# Nanobody variants against a Bacillaceae DUF4176 protein

The nanobody covers an exposed strand of its target, a DUF4176 domain-containing protein from Bacillaceae, along with an acidic loop, a hydrophobic helix face and the C-terminal tail. All structures, and all verdicts on whether binding rises, falls or holds, come from computation rather than measurement.

Target sequence: MLPIGSIVLLHDGEQKLMITGRKPIVENIRKEEVYMDYIACTYPSGVLDEDVYFFNQEDIAEVVFTGYAAEEEAEIARFIKDWEELTPLKKGRINDELLVE

Starting nanobody: QLQLVESGGGLVQAGGSLRLSCTASGRPGLMGWFRQGPGKEREFVASISRSGRSTYYADSVKGRFTISRDNAKNTLYLQMNSLKSEDTAVYYCAKYVVRRTEDGPNFWVAFWVWGKGTRVTVSS

Predicted complex (target, then binder):
């Protein structure tokens, strides 16, 4: 799991994305709650409200930059992993679950 | 606070046309229309990207309905043509919302928010 601040390119994507969170809970157009691996904003413009991207580890073509990861990141990553092991939610997929531009 | 105000609903004869409007507060984003017919669950009708370049439609309305937007007016439209009795429903304007949350280890949630709706009745 990549730390926040990591910069990636998706498959067939030219827009650099900066990871701002992990394991977001999202509602798809079928009104099902799912989770994704990442939520990101555009780099370098940054966070703009609902102008965000949801994707999974397998959707990443390239890791351009790995974010800062210290003891605080390891603690949060452990909590997120524990949540994922217990959650009844199914994992969503990028092209079938959300309508993004 | 997000506000969504629908208008344009009414009574129309089968085969007729109606145009729904929705004025939204806040920044432009992913928007759409849902509807709930008598005795049915709320269902997806159409969505449009922030820029207006990408649209999706439920199969039941493809070719008859057109979603569009005017970002300068922060307004969403649904042009409904060739209306059928099964199109009778309350139509809800909706916006996809992304929020940061403190609940649990997942600091982000995203979901559809909709207005109070506008009633469309298609008579035979």
């Amino acid at each position: 799991m990549l730390p926040i601040g990591s910069i990636v390119l998706l498959h067939d994507g030219e827009q650099k994305l900066m990871i701002t969170g992990r394991k977001p809970i999202v509602e798809n157009i079928r009104k099902e709650e799912v989770y994704m691996d990442y939520i990101a904003c555009t780099y370098p413009s940054g966070v703009l409200d609902e102008d965000v991207y949801f994707f999974n580890q397998e959707d990443i073509a390239e890791v351009v930059f790995t974010g800062y990861a210290a003891e605080e990141e390891a603690e949060i990553a452990r909590f997120i992993k524990d949540w994922e092991e217990l959650t009844p939610l199914k994992k969503g997929r990028i092209n079938d679950e959300l309508l993004v531009e | 606070q997000l506000q969504l105000v629908e208008s344009g609903g009414g009574l129309v004869q089968a085969g007729g046309s109606l145009r729904l409007s929705c004025t939204a507060s806040g920044r432009p984003g992913l928007m759409g229309w849902f509807r709930q017919g008598p005795g049915k669950e709320r269902e997806f009708v159409a969505s449009i990207s922030r820029s207006g370049r990408s649209t999706y439609y439920a199969d039941s309305v493809k070719g008859r309905f057109t979603i569009s937007r005017d970002n300068a007016k922060n307004t969403l439209y649904l042009q409904m043509n060739s209306l059928k009795s099964e199109d009778t429903a309350v139509y809800y304007c909706a916006k996809y919302v992304v929020r940061r949350t403190e609940d649990g280890p997942n600091f982000w949630v995203a979901f559809w928010v909709w207005g109070k709706g506008t009633r469309v009745t298609v008579s035979s």

Numbering runs sequentially along each chain, without an antibody scheme. At the start, binder Trp108, Ala110 and Trp112 run alongside the target strand, their backbones hydrogen-bonding to its Ile25 and Glu27. Every replacement is made in the binder, and each step is compared with the reference, the best design so far.

## 1. Positions 98 and 106

Arginine in place of Val98, with leucine in place of Asn106, scores far below the starting reference. Val98 rests against target Glu50 and Val52, while Asn106 hydrogen-bonds to the backbone of target Lys23 and touches Ile25 and Trp83. Leucine's side chain cannot make that bond, but the variant has no reliable pose, and either replacement could be responsible.

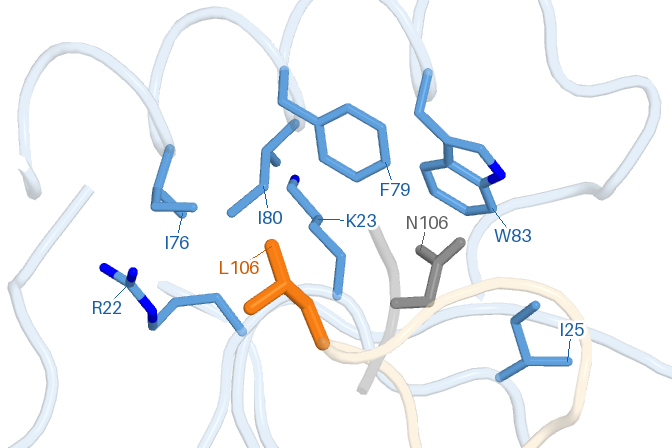
Leucine (orange) in place of Asn106 (gray), with target residues including Lys23, Ile25 and Trp83 in blue. These views use one predicted model apiece and draw its polar contacts as dashes; only those that persist from model to model count as bonds in the text.

## 2. Position 106

Arginine in place of Asn106 is predicted to weaken binding. Its contacts are uncertain, but arginine is probably too long to reproduce the short amide's bond to the target Lys23 backbone.

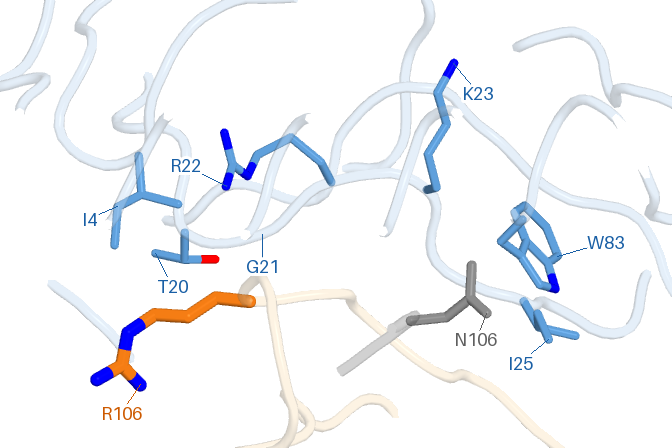
Arginine in place of Asn106, overlaid on the reference pose, with target Lys23, Ile25 and Trp83.

## 3. Positions 56 and 99

Phenylalanine in place of Tyr56, with glycine in place of Arg99, ranks worse. Tyr56 lies against target Leu99, and Arg99 has no lasting partner. The pair removes a hydroxyl and a charge and may loosen the loop, but without a dependable pose the contacts leave the cause open.

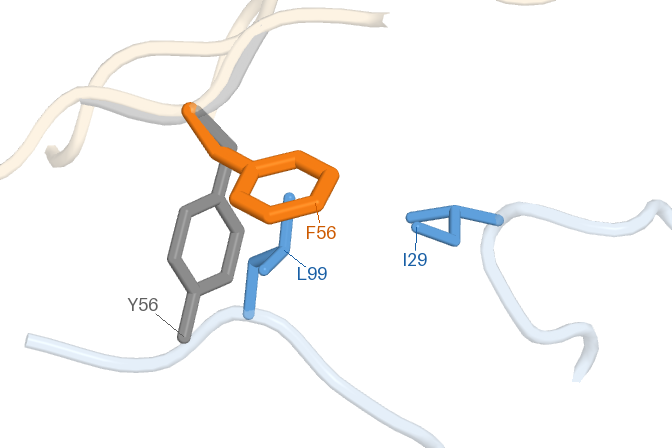
Phenylalanine in place of Tyr56, overlaid on the reference pose, with target Ile29 and Leu99.

## 4. Position 110

Serine in place of Ala110 is disfavored by the calculation. Alanine pairs its backbone with target Ile25 and Glu27 and nestles against Val26 and Phe54. Serine's placement is uncertain, though a hydroxyl plausibly suits these nonpolar neighbors poorly.

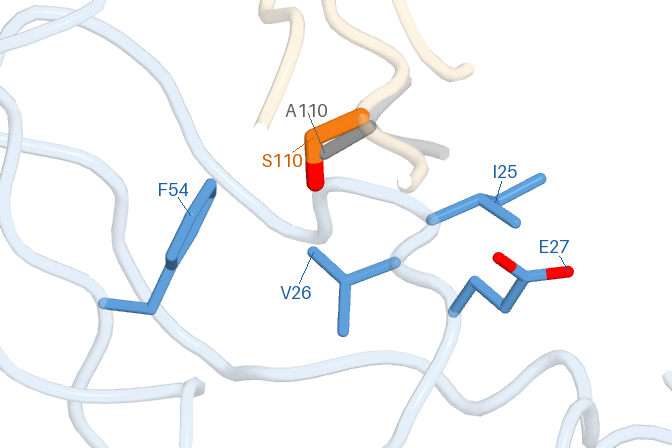
Serine in place of Ala110, with target Ile25, Val26, Glu27 and Phe54.

## 5. Positions 27 and 111

Histidine in place of Arg27, with arginine in place of Phe111, scores about level with the reference, which stays unchanged. At binder position 27, a salt bridge to target Asp49 becomes a hydrogen bond. Arg111 keeps phenylalanine's contact with target Glu27 and adds a salt bridge to Glu33, while binder Lys95 gains one to target Glu50. The gains and losses may cancel.

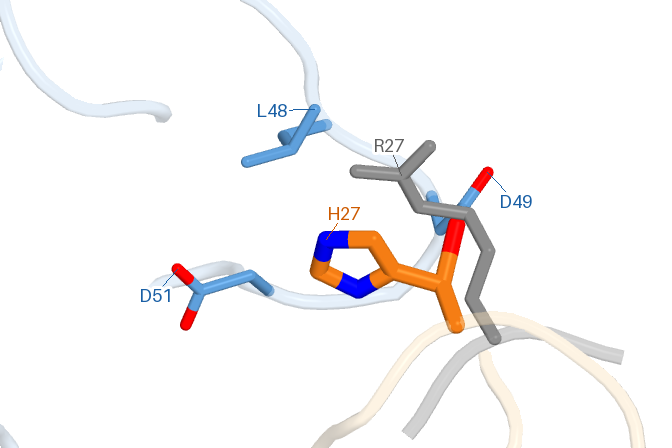
Histidine in place of Arg27, with target Leu48, Asp49 and Asp51.

## 6. Position 110

Aspartate in place of Ala110 ranks far worse. No trustworthy pose emerges, but burying a charge against target Val26 and Phe54, where alanine's methyl sits, would probably be costly.

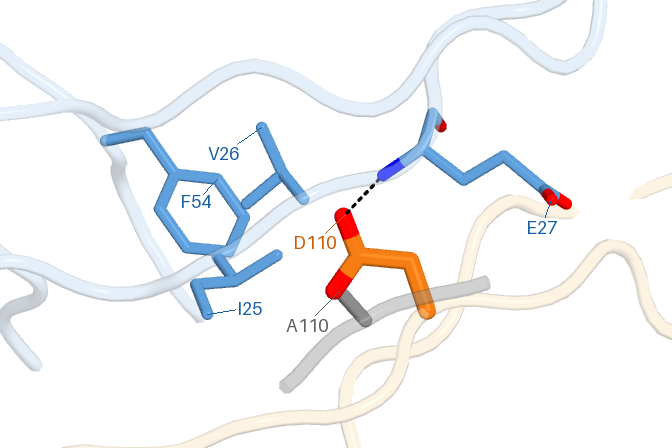
Aspartate in place of Ala110, with target Val26, Glu27 and Phe54.

## 7. Position 110

Arginine in place of Ala110 is predicted to weaken binding greatly. The complex is again uncertain. With both charges strongly disfavored and even serine losing ground, the space beside target Val26 and Phe54 seems to call for something small and nonpolar.

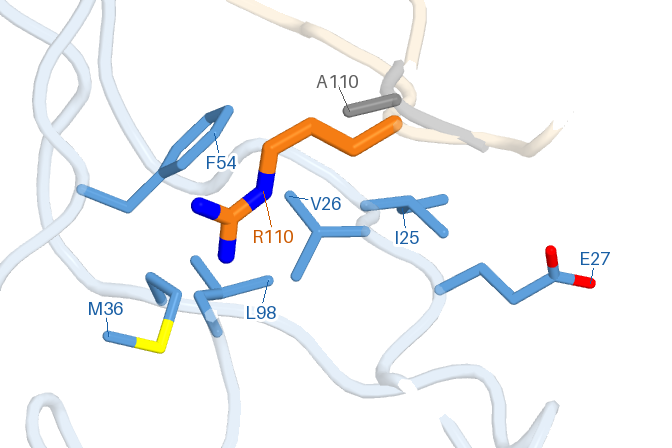
Arginine in place of Ala110, overlaid on the reference pose, with target Val26, Met36 and Phe54.

## 8. Positions 98 and 101

Proline in place of Val98, with serine in place of Thr101, scores far below the reference. Val98 touches target Glu50 and Val52, whereas Thr101 has no consistent contact. Proline might distort the backbone here, but the pose is unresolved and the two effects cannot be separated.

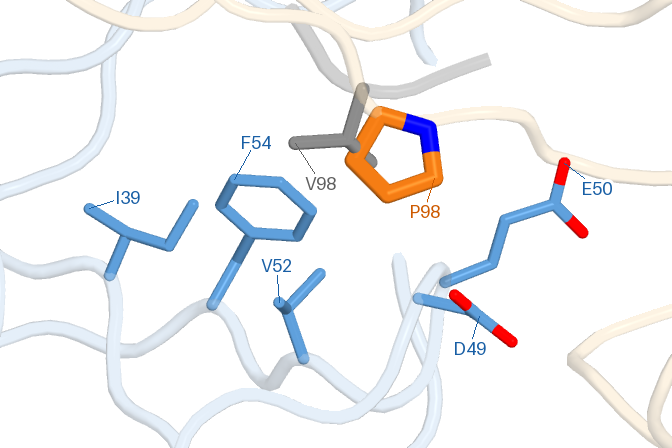
Proline in place of Val98, with target Glu50, Val52 and Phe54.

## 9. Position 98

With tyrosine in place of Val98, the design ranks worse. Its geometry is unreliable, but the large ring may not fit where compact valine meets target Glu50 and Val52. The starting design remains the reference.

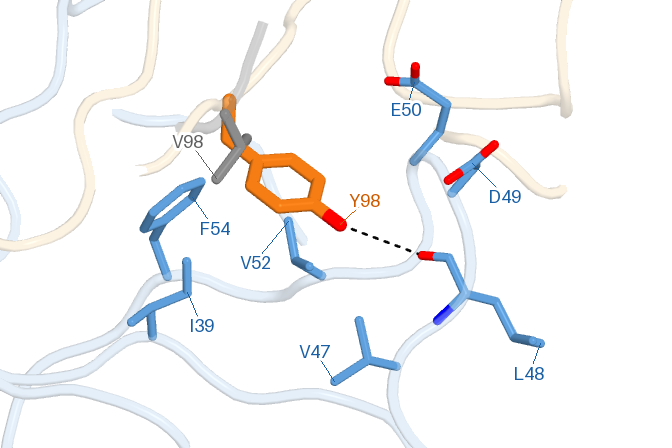
Tyrosine in place of Val98, with target Ile39, Glu50, Val52 and Phe54.

## 10. Position 96

Histidine in place of Tyr96 is predicted to strengthen binding and is carried forward. Histidine keeps the hydrogen bond to the target Glu27 backbone but gives up tyrosine's contact with target Leu98. Binder Lys95 now meets target Glu50, and binder Trp112 bonds to the target Asn28 backbone. Meanwhile, binder Leu30 and Val98 lose touch with target Leu99 and Val52, respectively. The smaller ring may let the binder settle more comfortably along the strand.

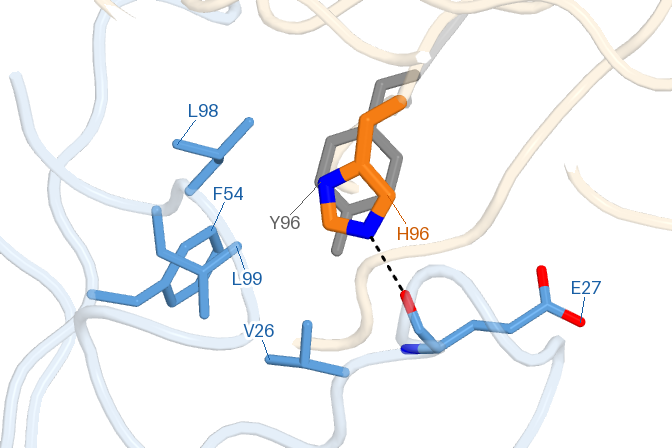
Histidine in place of Tyr96, with target Val26, Glu27 and Leu98.

## 11. Position 96

Asparagine in place of His96 scores far below the new reference. The variant cannot be placed with confidence. Although asparagine can form hydrogen bonds, it may be too short to reach the target Glu27 backbone as histidine and tyrosine do.

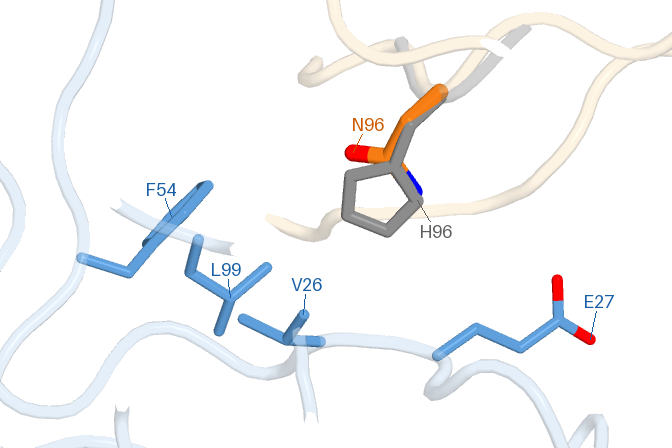
Asparagine in place of His96, overlaid on the reference pose, with target Val26, Glu27 and Phe54.

## 12. Position 112

Glutamine in place of Trp112 is strongly disfavored by the calculation. Tryptophan lies against target Glu27, bonds to it through its own backbone, and also bonds to the target Asn28 backbone. Glutamine's contacts are unknown, but a flexible amide probably cannot substitute for the broad, rigid indole.

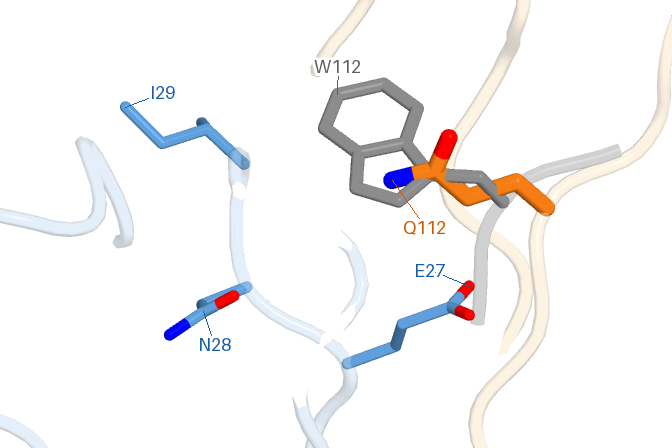
Glutamine in place of Trp112, overlaid on the reference pose, with target Glu27, Asn28 and Ile29.

## 13. Positions 106 and 111

Valine in place of Asn106, with tyrosine in place of Phe111, ranks far worse. Valine lacks the amide that bonds to target Lys23, and tyrosine adds a hydroxyl to the ring touching target Glu27. Step 2 makes the loss of asparagine a reasonable suspect, but no firm pose or single replacement confirms it here.

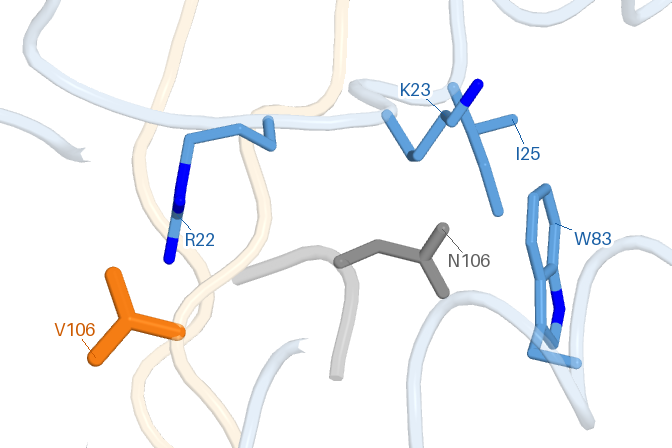
Valine in place of Asn106, overlaid on the reference pose, with target Lys23, Ile25 and Trp83.

## 14. Positions 104 and 107

Prolines in place of both Gly104 and Phe107 score above the reference, and both are kept. Neither original residue has a steady target contact. Pro104 now rests on target Phe79, while Pro107 only grazes target Arg22. Added nonpolar contact and a stiffer loop could each help, and neither proline can take the credit alone.

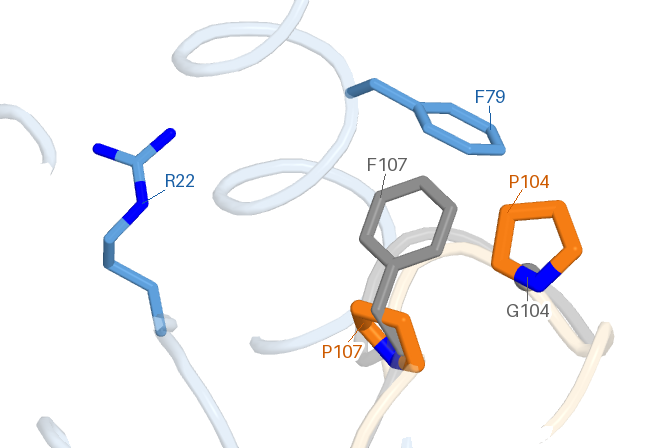
Prolines in place of Gly104 and Phe107, with target Arg22 and Phe79.

## 15. Position 96

Tyrosine in place of His96, restoring the starting residue, ranks far worse than the proline-bearing reference. It keeps the bond to the target Glu27 backbone and regains target Leu98. However, binder Arg50 loses its backbone hydrogen bond to target Glu101, and binder Lys95 and Trp112 no longer press against target Glu50 and Glu27, respectively. As step 10 suggests, the larger ring seems to gain local contact at the expense of the wider fit.

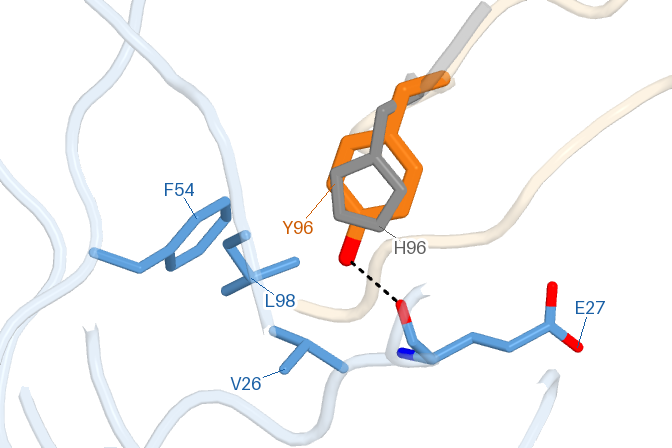
Tyrosine in place of His96, with target Glu27, Phe54 and Leu98.

## 16. Positions 29 and 96

Arginine in place of Gly29, with tyrosine in place of His96, is predicted to weaken binding sharply. In the reference, Gly29 just brushes target Glu50 and His96 bonds to target Glu27. The new contacts are uncertain. Tyrosine alone is already strongly disfavored, so this shows only that arginine does not rescue it.

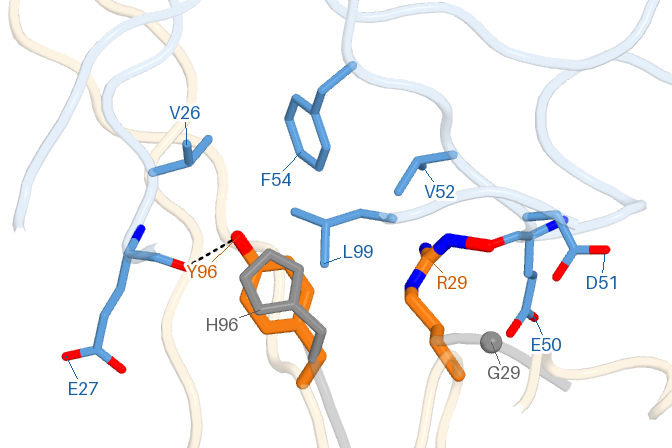
Arginine in place of Gly29 and tyrosine in place of His96, with target Glu27, Glu50 and Asp51.

## 17. Position 105

Valine in place of Pro105 is favored by the calculation and is retained. In the reference, proline touches target Phe79 and Trp83. Valine keeps both and also reaches Ile80, while binder Val98 gains packing against target Glu50. The branched side chain probably covers this hydrophobic helix face more fully.

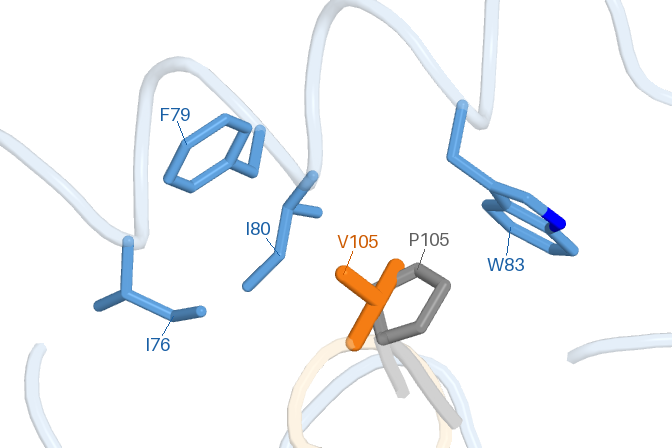
Valine in place of Pro105, with target Ile76, Phe79, Ile80 and Trp83.

## What the predictions favor

The best design overall comes from step 17. It carries His96, Pro104, Val105 and Pro107, ranks far better than the start, and has a confidently predicted interface.

Final nanobody: QLQLVESGGGLVQAGGSLRLSCTASGRPGLMGWFRQGPGKEREFVASISRSGRSTYYADSVKGRFTISRDNAKNTLYLQMNSLKSEDTAVYYCAKHVVRRTEDPVNPWVAFWVWGKGTRVTVSS

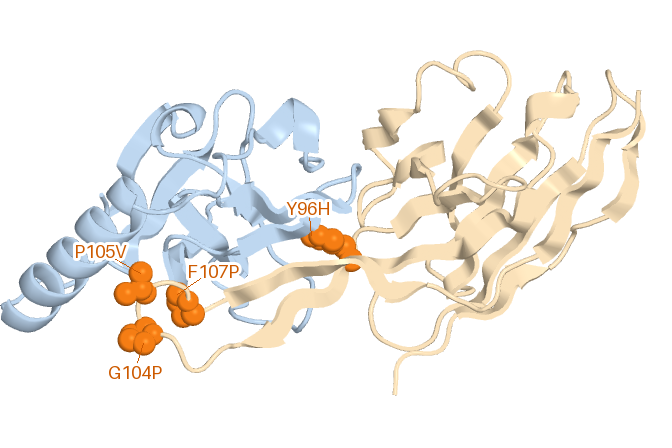
The final complex, with the target pale blue, the binder pale orange and side chains that differ from the start as orange spheres.

Along the target strand, the predictions favor backbone pairing through binder Trp108 and Ala110, a small nonpolar side chain at 110, tryptophan at 112, and histidine at 96 to reach the target Glu27 backbone. At the helix, they favor valine at 105 against target Phe79, Ile80 and Trp83, with the proline pair at 104 and 107 and asparagine's short amide at 106.

Compact binder Val98 sits against the acidic loop, where binder Arg50 and Arg99 form modelled salt bridges to target Asp51 and Glu50. Binder Ser49 and Ser51 hydrogen-bond to Glu101 on the target tail, though their importance is untested. Binder positions 27 and 111 tolerate at least one paired change.

The predictions argue against polar or charged residues at 110, tyrosine or asparagine at 96, tyrosine at 98, arginine at 106 and glutamine at 112. Arginine or proline at 98 and aliphatic residues at 106 also look risky, although that evidence comes only from paired replacements.